The target was a bacterial CSD domain-containing protein.

Target sequence: MEHGTVKWFNAEKGYGFITREDGSDVFVHFSAIQGDGYKTLEEGQSVTFDIEESDRGPQAVNVVKD

Starting nanobody binder, numbered sequentially rather than by an antibody scheme: QVQLQESGGGLVQPGGSLRLSCAASGFTVRDSFMYWVRQAPEKGLEWVSTIFGPENYIYYKESVKGRFTVSRDNAKNTLYLQMNSLKPEDAAQYYCATDDPDSRPFTMDYRGQGTQVTVSS

This is the structural model for those sequences.
Amino acid sequence: MEHGTVKWFNAEKGYGFITREDGSDVFVHFSAIQGDGYKTLEEGQSVTFDIEESDRGPQAVNVVKD
Amino acid sequence: QVQLQESGGGLVQPGGSLRLSCAASGFTVRDSFMYWVRQAPEKGLEWVSTIFGPENYIYYKESVKGRFTVSRDNAKNTLYLQMNSLKPEDAAQYYCATDDPDSRPFTMDYRGQGTQVTVSS
Repeated sequence: MEHGTVKWFNAEKGYGFITREDGSDVFVHFSAIQGDGYKTLEEGQSVTFDIEESDRGPQAVNVVKD
Repeated sequence: QVQLQESGGGLVQPGGSLRLSCAASGFTVRDSFMYWVRQAPEKGLEWVSTIFGPENYIYYKESVKGRFTVSRDNAKNTLYLQMNSLKPEDAAQYYCATDDPDSRPFTMDYRGQGTQVTVSS
């Protein structure tokens, strides 16, 4: 489980990037956002998430707005 | 028409280097998720690297970090993979890939014919 800050998120395309604590960026798709309501993120939003290493590279999953 | 053409493979000794090229047409490399994937005999496709967008979001499979470098020449619409310190486990058919514009990222709907990398002592 990691904490990070949304770098940008394009609500029309449904994806964006989160800046991790080490300064690197990780991809996030809207389907990874947990909770009721909005499946969007805003620049600067604090989030808690996990990293899924897959056969397609790292992605943020289980994304919760803080 | 999306078309991808890989080149630059060959036979190299362990510890050697190769630079792969992927000439693209039918879409703009700068604005696309671009991938390098590889396939060794009797194995599925293995993701190697991703590069996306003008900001150069770049990711590598852990086992190639520090040895491989992905890059692009947007004026030539071409993707590159510089492979250094090659190991026998890197031997594979290498493909560049991209997504259909109507697909979500990371679907890798298009790939070229591939280029063979052989690492032998």

All structures and outcomes below were computed with a structural model and, though plausible, have not been confirmed by measurement.

## Design 1: Arg104

The first mutation changed arginine 104 to serine in the binder's CDR3, where the arginine lay against target His29. Predicted affinity was essentially unchanged, and the starting sequence remained the working design. Serine only grazed His29, suggesting that this contact contributed little.

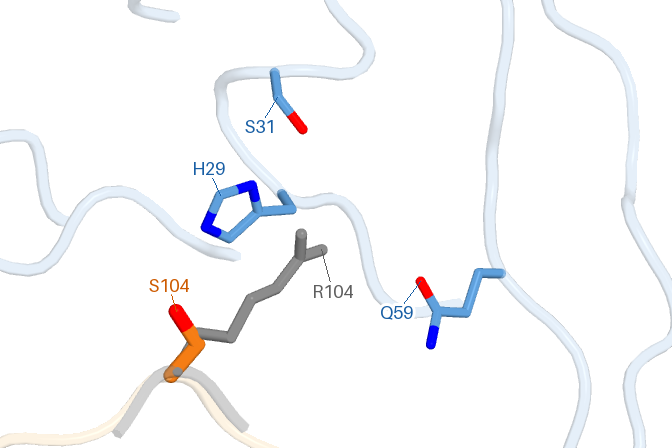
Arginine 104 to serine near target His29, Ser31 and Gln59, with the old side chain gray, the new one orange and target residues blue. In every panel, a dashed line is a polar contact in that particular model; the text goes by what most predictions agree on, which may be fewer bonds.

## Design 2: Phe106

Phenylalanine 106 to leucine altered a CDR3 residue touching target Phe27, Arg56 and Gln59. The mutation was predicted to be harmless but was not kept. Leucine preserved those contacts and a backbone hydrogen bond to Arg56, apparently supplying enough nonpolar surface.

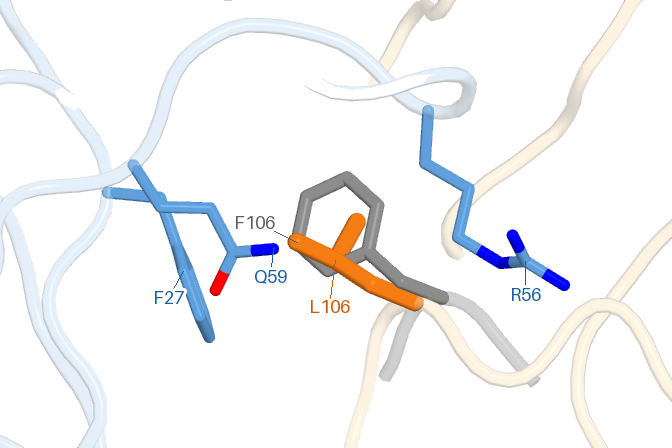
Phenylalanine 106 to leucine beside target Phe27, Arg56 and Gln59.

## Design 3: Tyr57

In CDR2, tyrosine 57 to proline removed a side chain that met target Lys7, Phe17 and Asp25 and hydrogen-bonded to Trp8. The design ranked far worse and was dropped. The binder could not be placed reliably; proline may have distorted the backbone as well as forfeiting the ring's contacts.

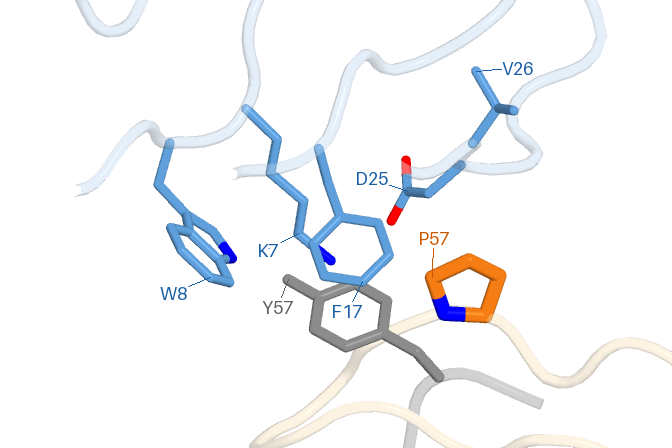
Tyrosine 57 to proline near target Lys7, Trp8, Phe17 and Asp25.

## Design 4: Tyr57 and Phe106

Tyrosine 57 to phenylalanine was combined with phenylalanine 106 to tyrosine. The old residues touched the target around Phe17 and Phe27, respectively. Predicted affinity was higher, and both mutations entered the working design.

Phe57 retained target Phe17 and Asp25 but lost Lys7 and the Trp8 hydrogen bond. Tyr106 contacted target Phe27, Arg56 and Gly57 and added a hydrogen bond to the Pro58 backbone, while binder Trp47 and Thr50 bonded to the Arg56 backbone. Better anchoring of this target loop was plausible, although the paired mutations could not be judged separately here.

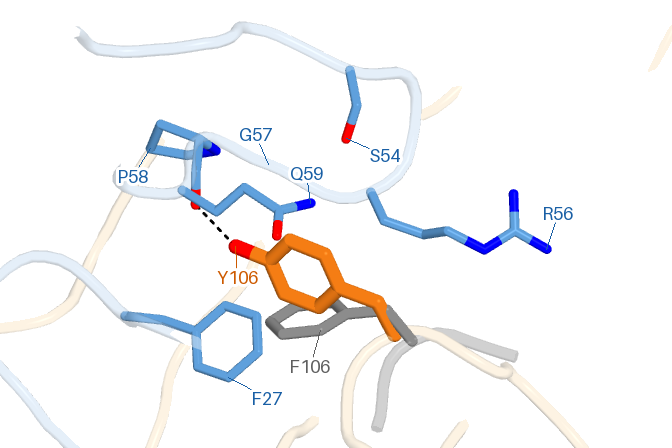
Phenylalanine 106 to tyrosine beside target Phe27, Arg56, Gly57 and Pro58.

## Design 5: Tyr106

Tyrosine 106 to phenylalanine removed the hydroxyl from the residue bonded to target Pro58. The modelled interface deteriorated sharply, so tyrosine stayed. Phenylalanine still met target Phe27 and Arg56 but lost Gly57 and the Pro58 bond, implying that the hydroxyl helped secure the loop.

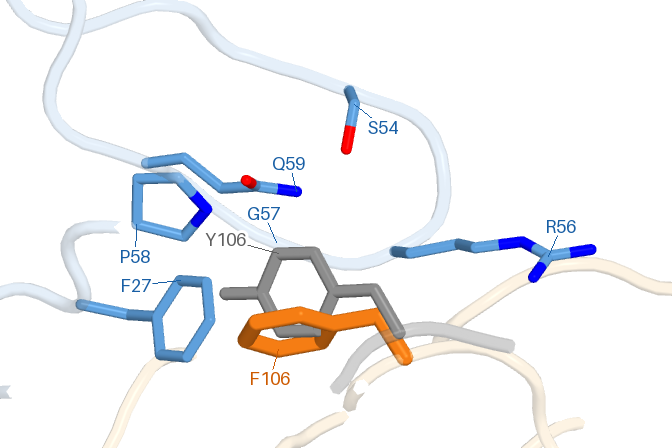
Tyrosine 106 to phenylalanine beside target Phe27, Arg56, Gly57 and Pro58.

## Design 6: Phe52

Phenylalanine 52 to valine shortened a CDR2 residue resting on target Trp8 and Phe17. This design was expected to be a weaker binder and was set aside. Valine touched target Tyr15 and Phe17 but not Trp8, and binder Phe33 lost Phe17. Binder Trp47 also lost its bond to target Arg56, so the cost in this background may have extended beyond the mutated site.

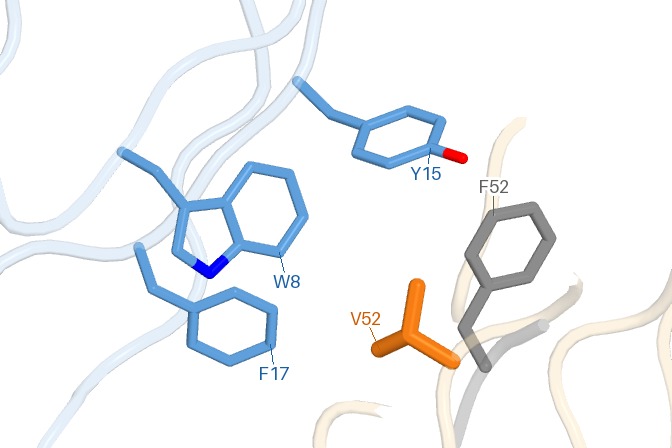
Phenylalanine 52 to valine near target Trp8, Tyr15 and Phe17, with the old binder overlaid on the new pose.

## Design 7: Arg30

Arginine 30 to glycine affected a CDR1 residue with no persistent target contact. The ranking hardly moved, and arginine was retained. Glycine made no stable contact either, consistent with a position outside the interface.

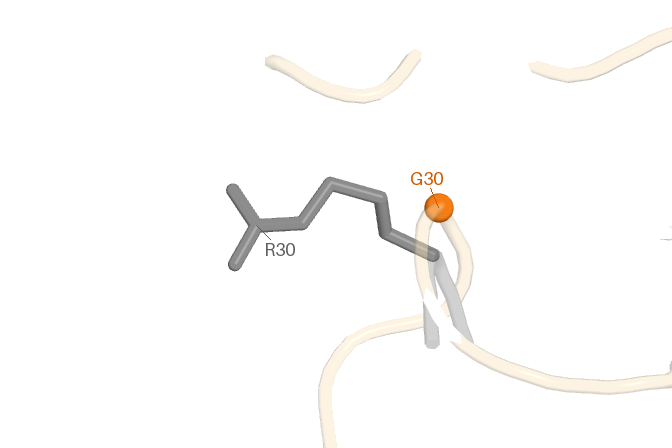
Arginine 30 to glycine, with no target residue near enough to show.

## Design 8: Tyr35

Tyrosine 35 to glutamate placed an acid in CDR1 where a ring had leaned on target Arg56. Predicted affinity was much lower, and the mutation was discarded. Glutamate formed a salt bridge with Arg56, but the pose shifted, and binder Trp47 lost its bond to that residue's backbone. The charge pair probably could not offset the lost ring and the cost of shedding water.

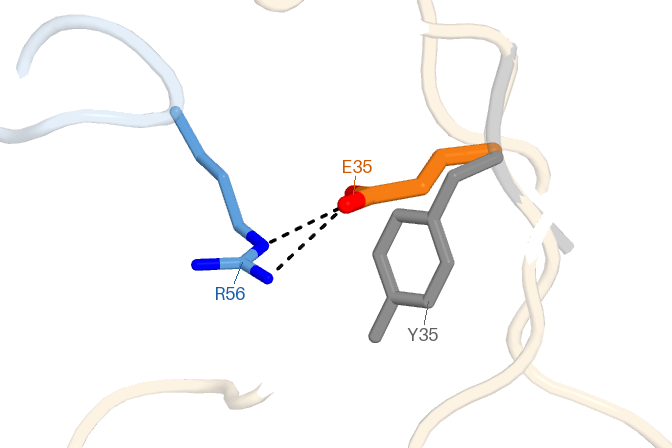
Tyrosine 35 to glutamate beside target Arg56, with the old binder overlaid on the new pose.

## Design 9: Tyr59

Tyrosine 59 to threonine trimmed a CDR2 residue that touched target Pro58 and hydrogen-bonded to the Asp25 backbone. It ranked better and became the working design. Threonine sat against Asp25, while binder Trp47 reached Pro58 and formed a backbone-to-backbone bond with target Asp55. The smaller residue may have let the binder settle more favorably, even though its Trp47 and Thr50 lost their bonds to target Arg56 and its Glu62 approached the similarly charged target Asp22.

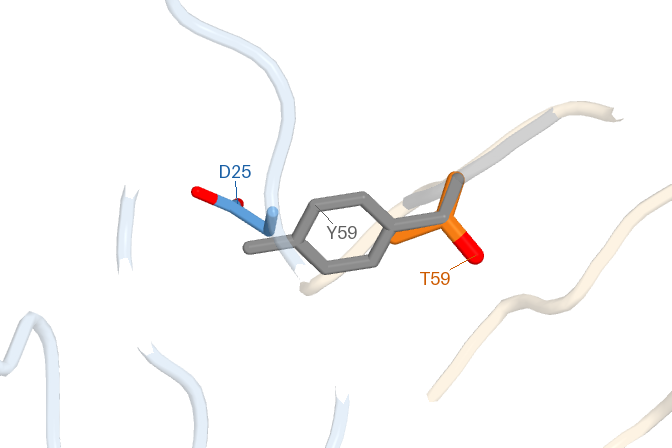
Tyrosine 59 to threonine beside target Asp25, with the old binder overlaid on the new pose.

## Design 10: Phe52 and Glu55

Phenylalanine 52 to methionine accompanied glutamate 55 to tyrosine. Both old residues touched target Trp8, and Phe52 also met Tyr15 and Phe17. The pair was predicted to be very harmful and was not adopted. Methionine kept only Phe17, whereas Tyr55 contacted Trp8 and Tyr15, hydrogen-bonding to the latter. These gains apparently did not compensate for losses that included binder Trp47's bond to target Asp55, but neither mutation could be blamed alone.

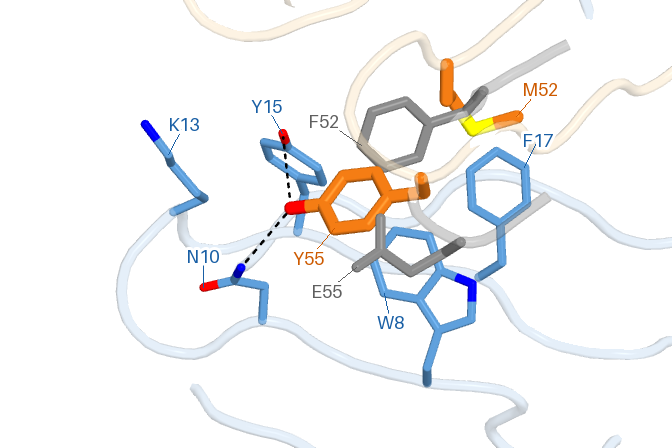
Phenylalanine 52 to methionine and glutamate 55 to tyrosine near target Trp8, Tyr15 and Phe17.

## Design 11: Tyr106

Tyrosine 106 to phenylalanine was repeated with Thr59 present, in a model where the tyrosine contacted only target Phe27. The design ranked far worse, leaving tyrosine in place. Phenylalanine kept Phe27 and bonded through its backbone to target Arg56, so local contacts did not explain the result. Losses elsewhere, including binder Trp47's bond to target Asp55, may have contributed.

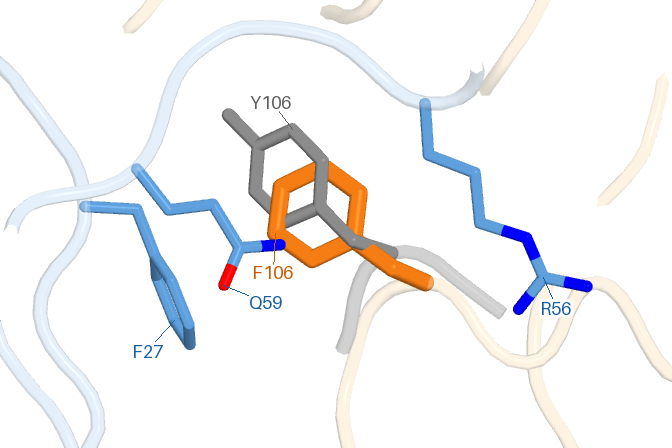
Tyrosine 106 to phenylalanine beside target Phe27, Arg56 and Gln59.

## Design 12: Phe33 and Phe57

Phenylalanine 33 to leucine was paired with phenylalanine 57 to tyrosine. Phe33 had covered target Tyr15, Phe17 and Phe27, and Phe57 had touched target Lys7, Trp8 and Phe17. The modelled interface deteriorated greatly, and neither mutation was kept. Leucine reached only Tyr15, while Tyr57 preserved the ring's contacts and hydrogen-bonded to target Asp25. Reduced aromatic coverage was a possible cause, but it was not isolated.

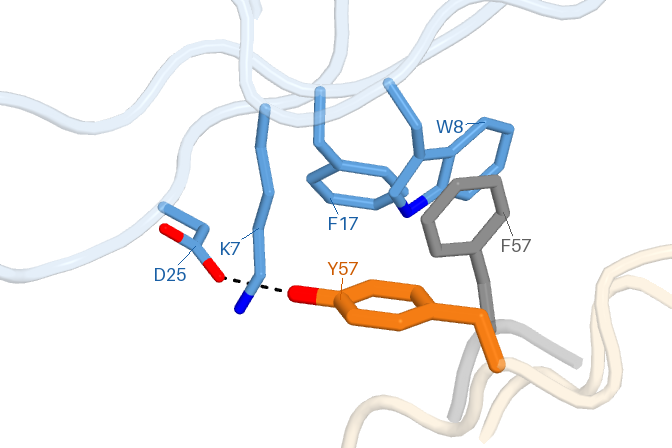
Phenylalanine 57 to tyrosine near target Lys7, Trp8, Phe17 and Asp25, with the old binder overlaid on the new pose.

## Design 13: Phe57

Phenylalanine 57 to tyrosine was then made alone, at the ring adjoining target Lys7, Trp8 and Phe17. Predicted affinity was far lower, and phenylalanine remained. Tyrosine met Phe17 and target Asp25 but lost Lys7 and Trp8, suggesting that accommodating the hydroxyl displaced the ring.

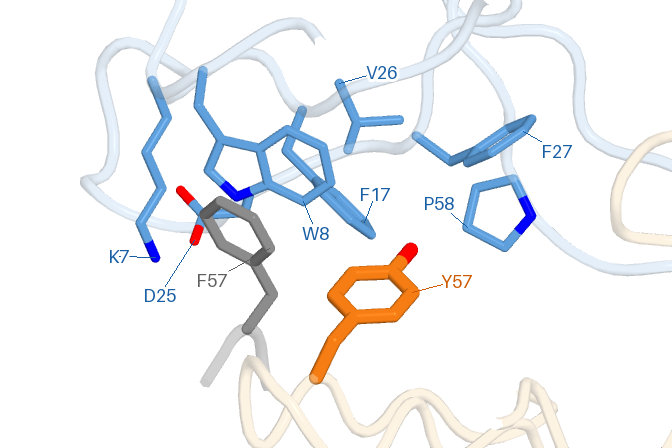
Phenylalanine 57 to tyrosine near target Lys7, Trp8, Phe17 and Asp25.

## Design 14: Phe52

Phenylalanine 52 to valine was repeated, now removing a ring that touched target Trp8, Tyr15 and Phe17. The modelled interface improved, and valine joined the working design. It kept Tyr15 and Phe17, while binder Glu55 gained hydrogen bonds to target Asn10 and Tyr15, and binder Leu45 reached target Asp55. Valine may have made room for Glu55. Only Thr59 distinguished this sequence from design 6, so the predicted effect at position 52 depended on position 59.

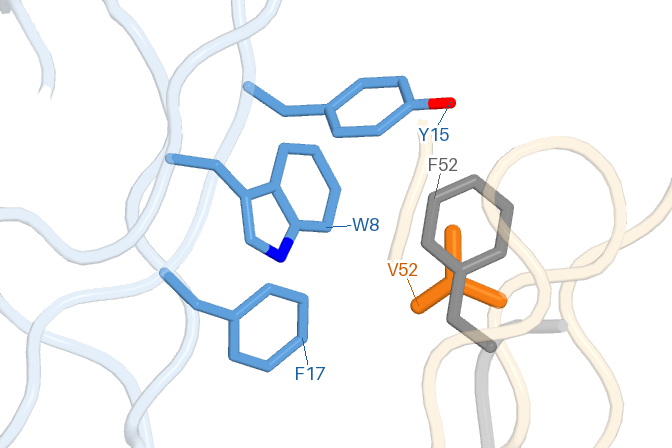
Phenylalanine 52 to valine near target Trp8, Tyr15 and Phe17.

## Design 15: Tyr35

Tyrosine 35 to phenylalanine removed the hydroxyl from the ring against target Arg56. Predicted affinity stayed about level, and the working design was unchanged. The Arg56 contact persisted, suggesting that the ring mattered more than its hydroxyl.

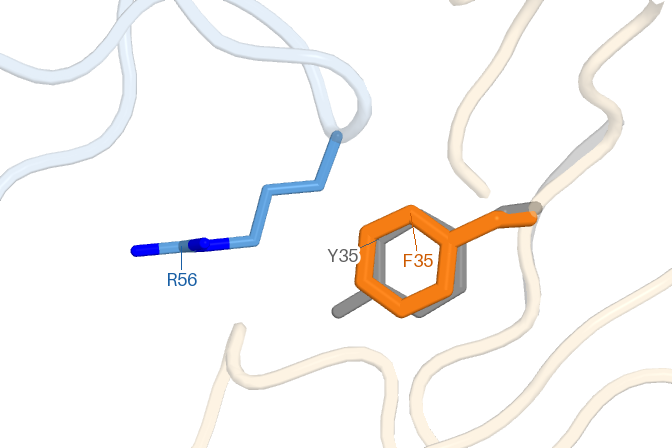
Tyrosine 35 to phenylalanine beside target Arg56.

## Design 16: Val52

Valine 52 to tryptophan enlarged the residue touching target Tyr15 and Phe17. Expected to be a much weaker binder, this design was dropped. Tryptophan contacted target Trp8 and Phe17, but binder Glu55 lost its bonds to target Asn10 and Tyr15. The bulky ring probably disrupted the arrangement that valine allowed.

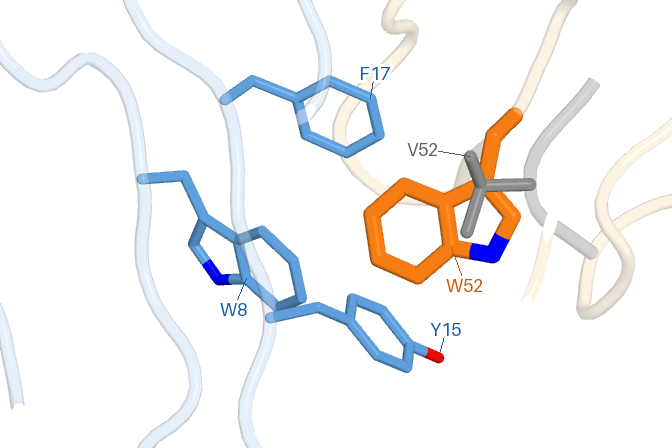
Valine 52 to tryptophan near target Trp8, Tyr15 and Phe17.

## Design 17: Pro105 and Tyr106

Proline 105 to tyrosine came with tyrosine 106 to phenylalanine. Proline had nestled against target Tyr15, Phe27 and His29, while Tyr106 spanned Phe27 and target Arg56 through Gln59. The design ranked far worse and was discarded. Tyr105 met His29 and target Phe30, and Phe106 took over proline's former partners, losing the side-chain bonds to the target's Arg56 and Pro58 backbone. CDR3 had apparently rearranged, although the large penalty already seen for Phe106 alone left proline's importance uncertain.

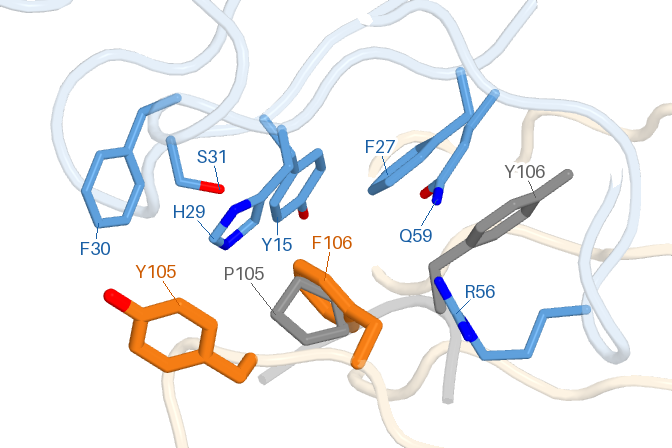
Proline 105 to tyrosine and tyrosine 106 to phenylalanine near target Tyr15, Phe27, His29, Phe30 and Arg56.

## Design 18: Tyr106

Tyrosine 106 to methionine put a flexible chain in place of the ring bridging target Phe27 and the Arg56 loop. The mutation was predicted to be harmful and was not retained. Methionine touched only target Phe27 and Gln59 and made no hydrogen bonds, again suggesting that nonpolar contact alone could not replace tyrosine.

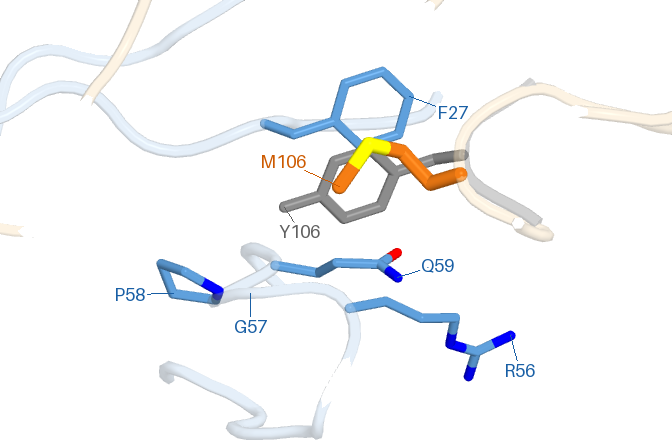
Tyrosine 106 to methionine beside target Phe27 and Arg56 through Gln59.

## Final design and target preferences

Design 14 was the best overall and ranked far better than the start, with a confidently predicted interface. It carried phenylalanine 52 to valine, tyrosine 57 to phenylalanine, tyrosine 59 to threonine and phenylalanine 106 to tyrosine.

Final sequence: QVQLQESGGGLVQPGGSLRLSCAASGFTVRDSFMYWVRQAPEKGLEWVSTIVGPENFITYKESVKGRFTVSRDNAKNTLYLQMNSLKPEDAAQYYCATDDPDSRPYTMDYRGQGTQVTVSS

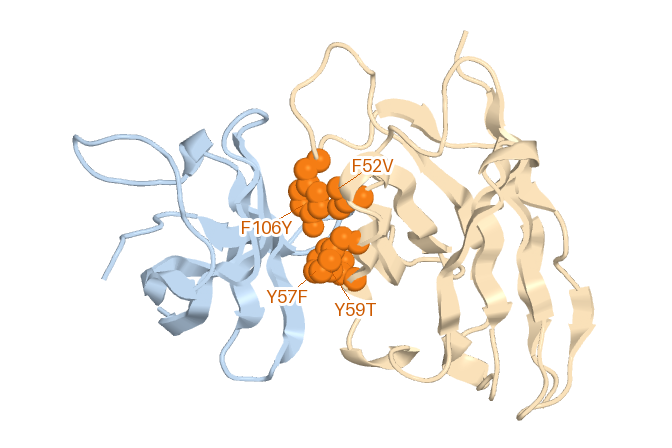
The final complex, with the target pale blue, the binder pale orange and side chains differing from the start as orange spheres.

The predictions favored covering the target's aromatic face (Trp8, Tyr15, Phe17 and Phe27) with nonpolar binder residues: Phe33, Val52, Phe57 and Pro105. At the target's Arg56 loop, they favored tyrosine at binder position 106, offering both a ring and a hydrogen-bonding hydroxyl, and an aromatic ring at 35. Binder Leu45, Trp47 and Met108 also lined this loop but were never varied. Compact threonine was preferred at 59, and with it valine at 52, alongside a hydrogen-bonding Glu55. Binder positions 30 and 104 tolerated the smaller residues tried.

The predictions disfavored glutamate at binder position 35 despite its salt bridge, tryptophan at 52, proline at 57, and phenylalanine or methionine in place of Tyr106. Once Thr59 and Tyr106 were present, they also disfavored restoring the hydroxyl at 57.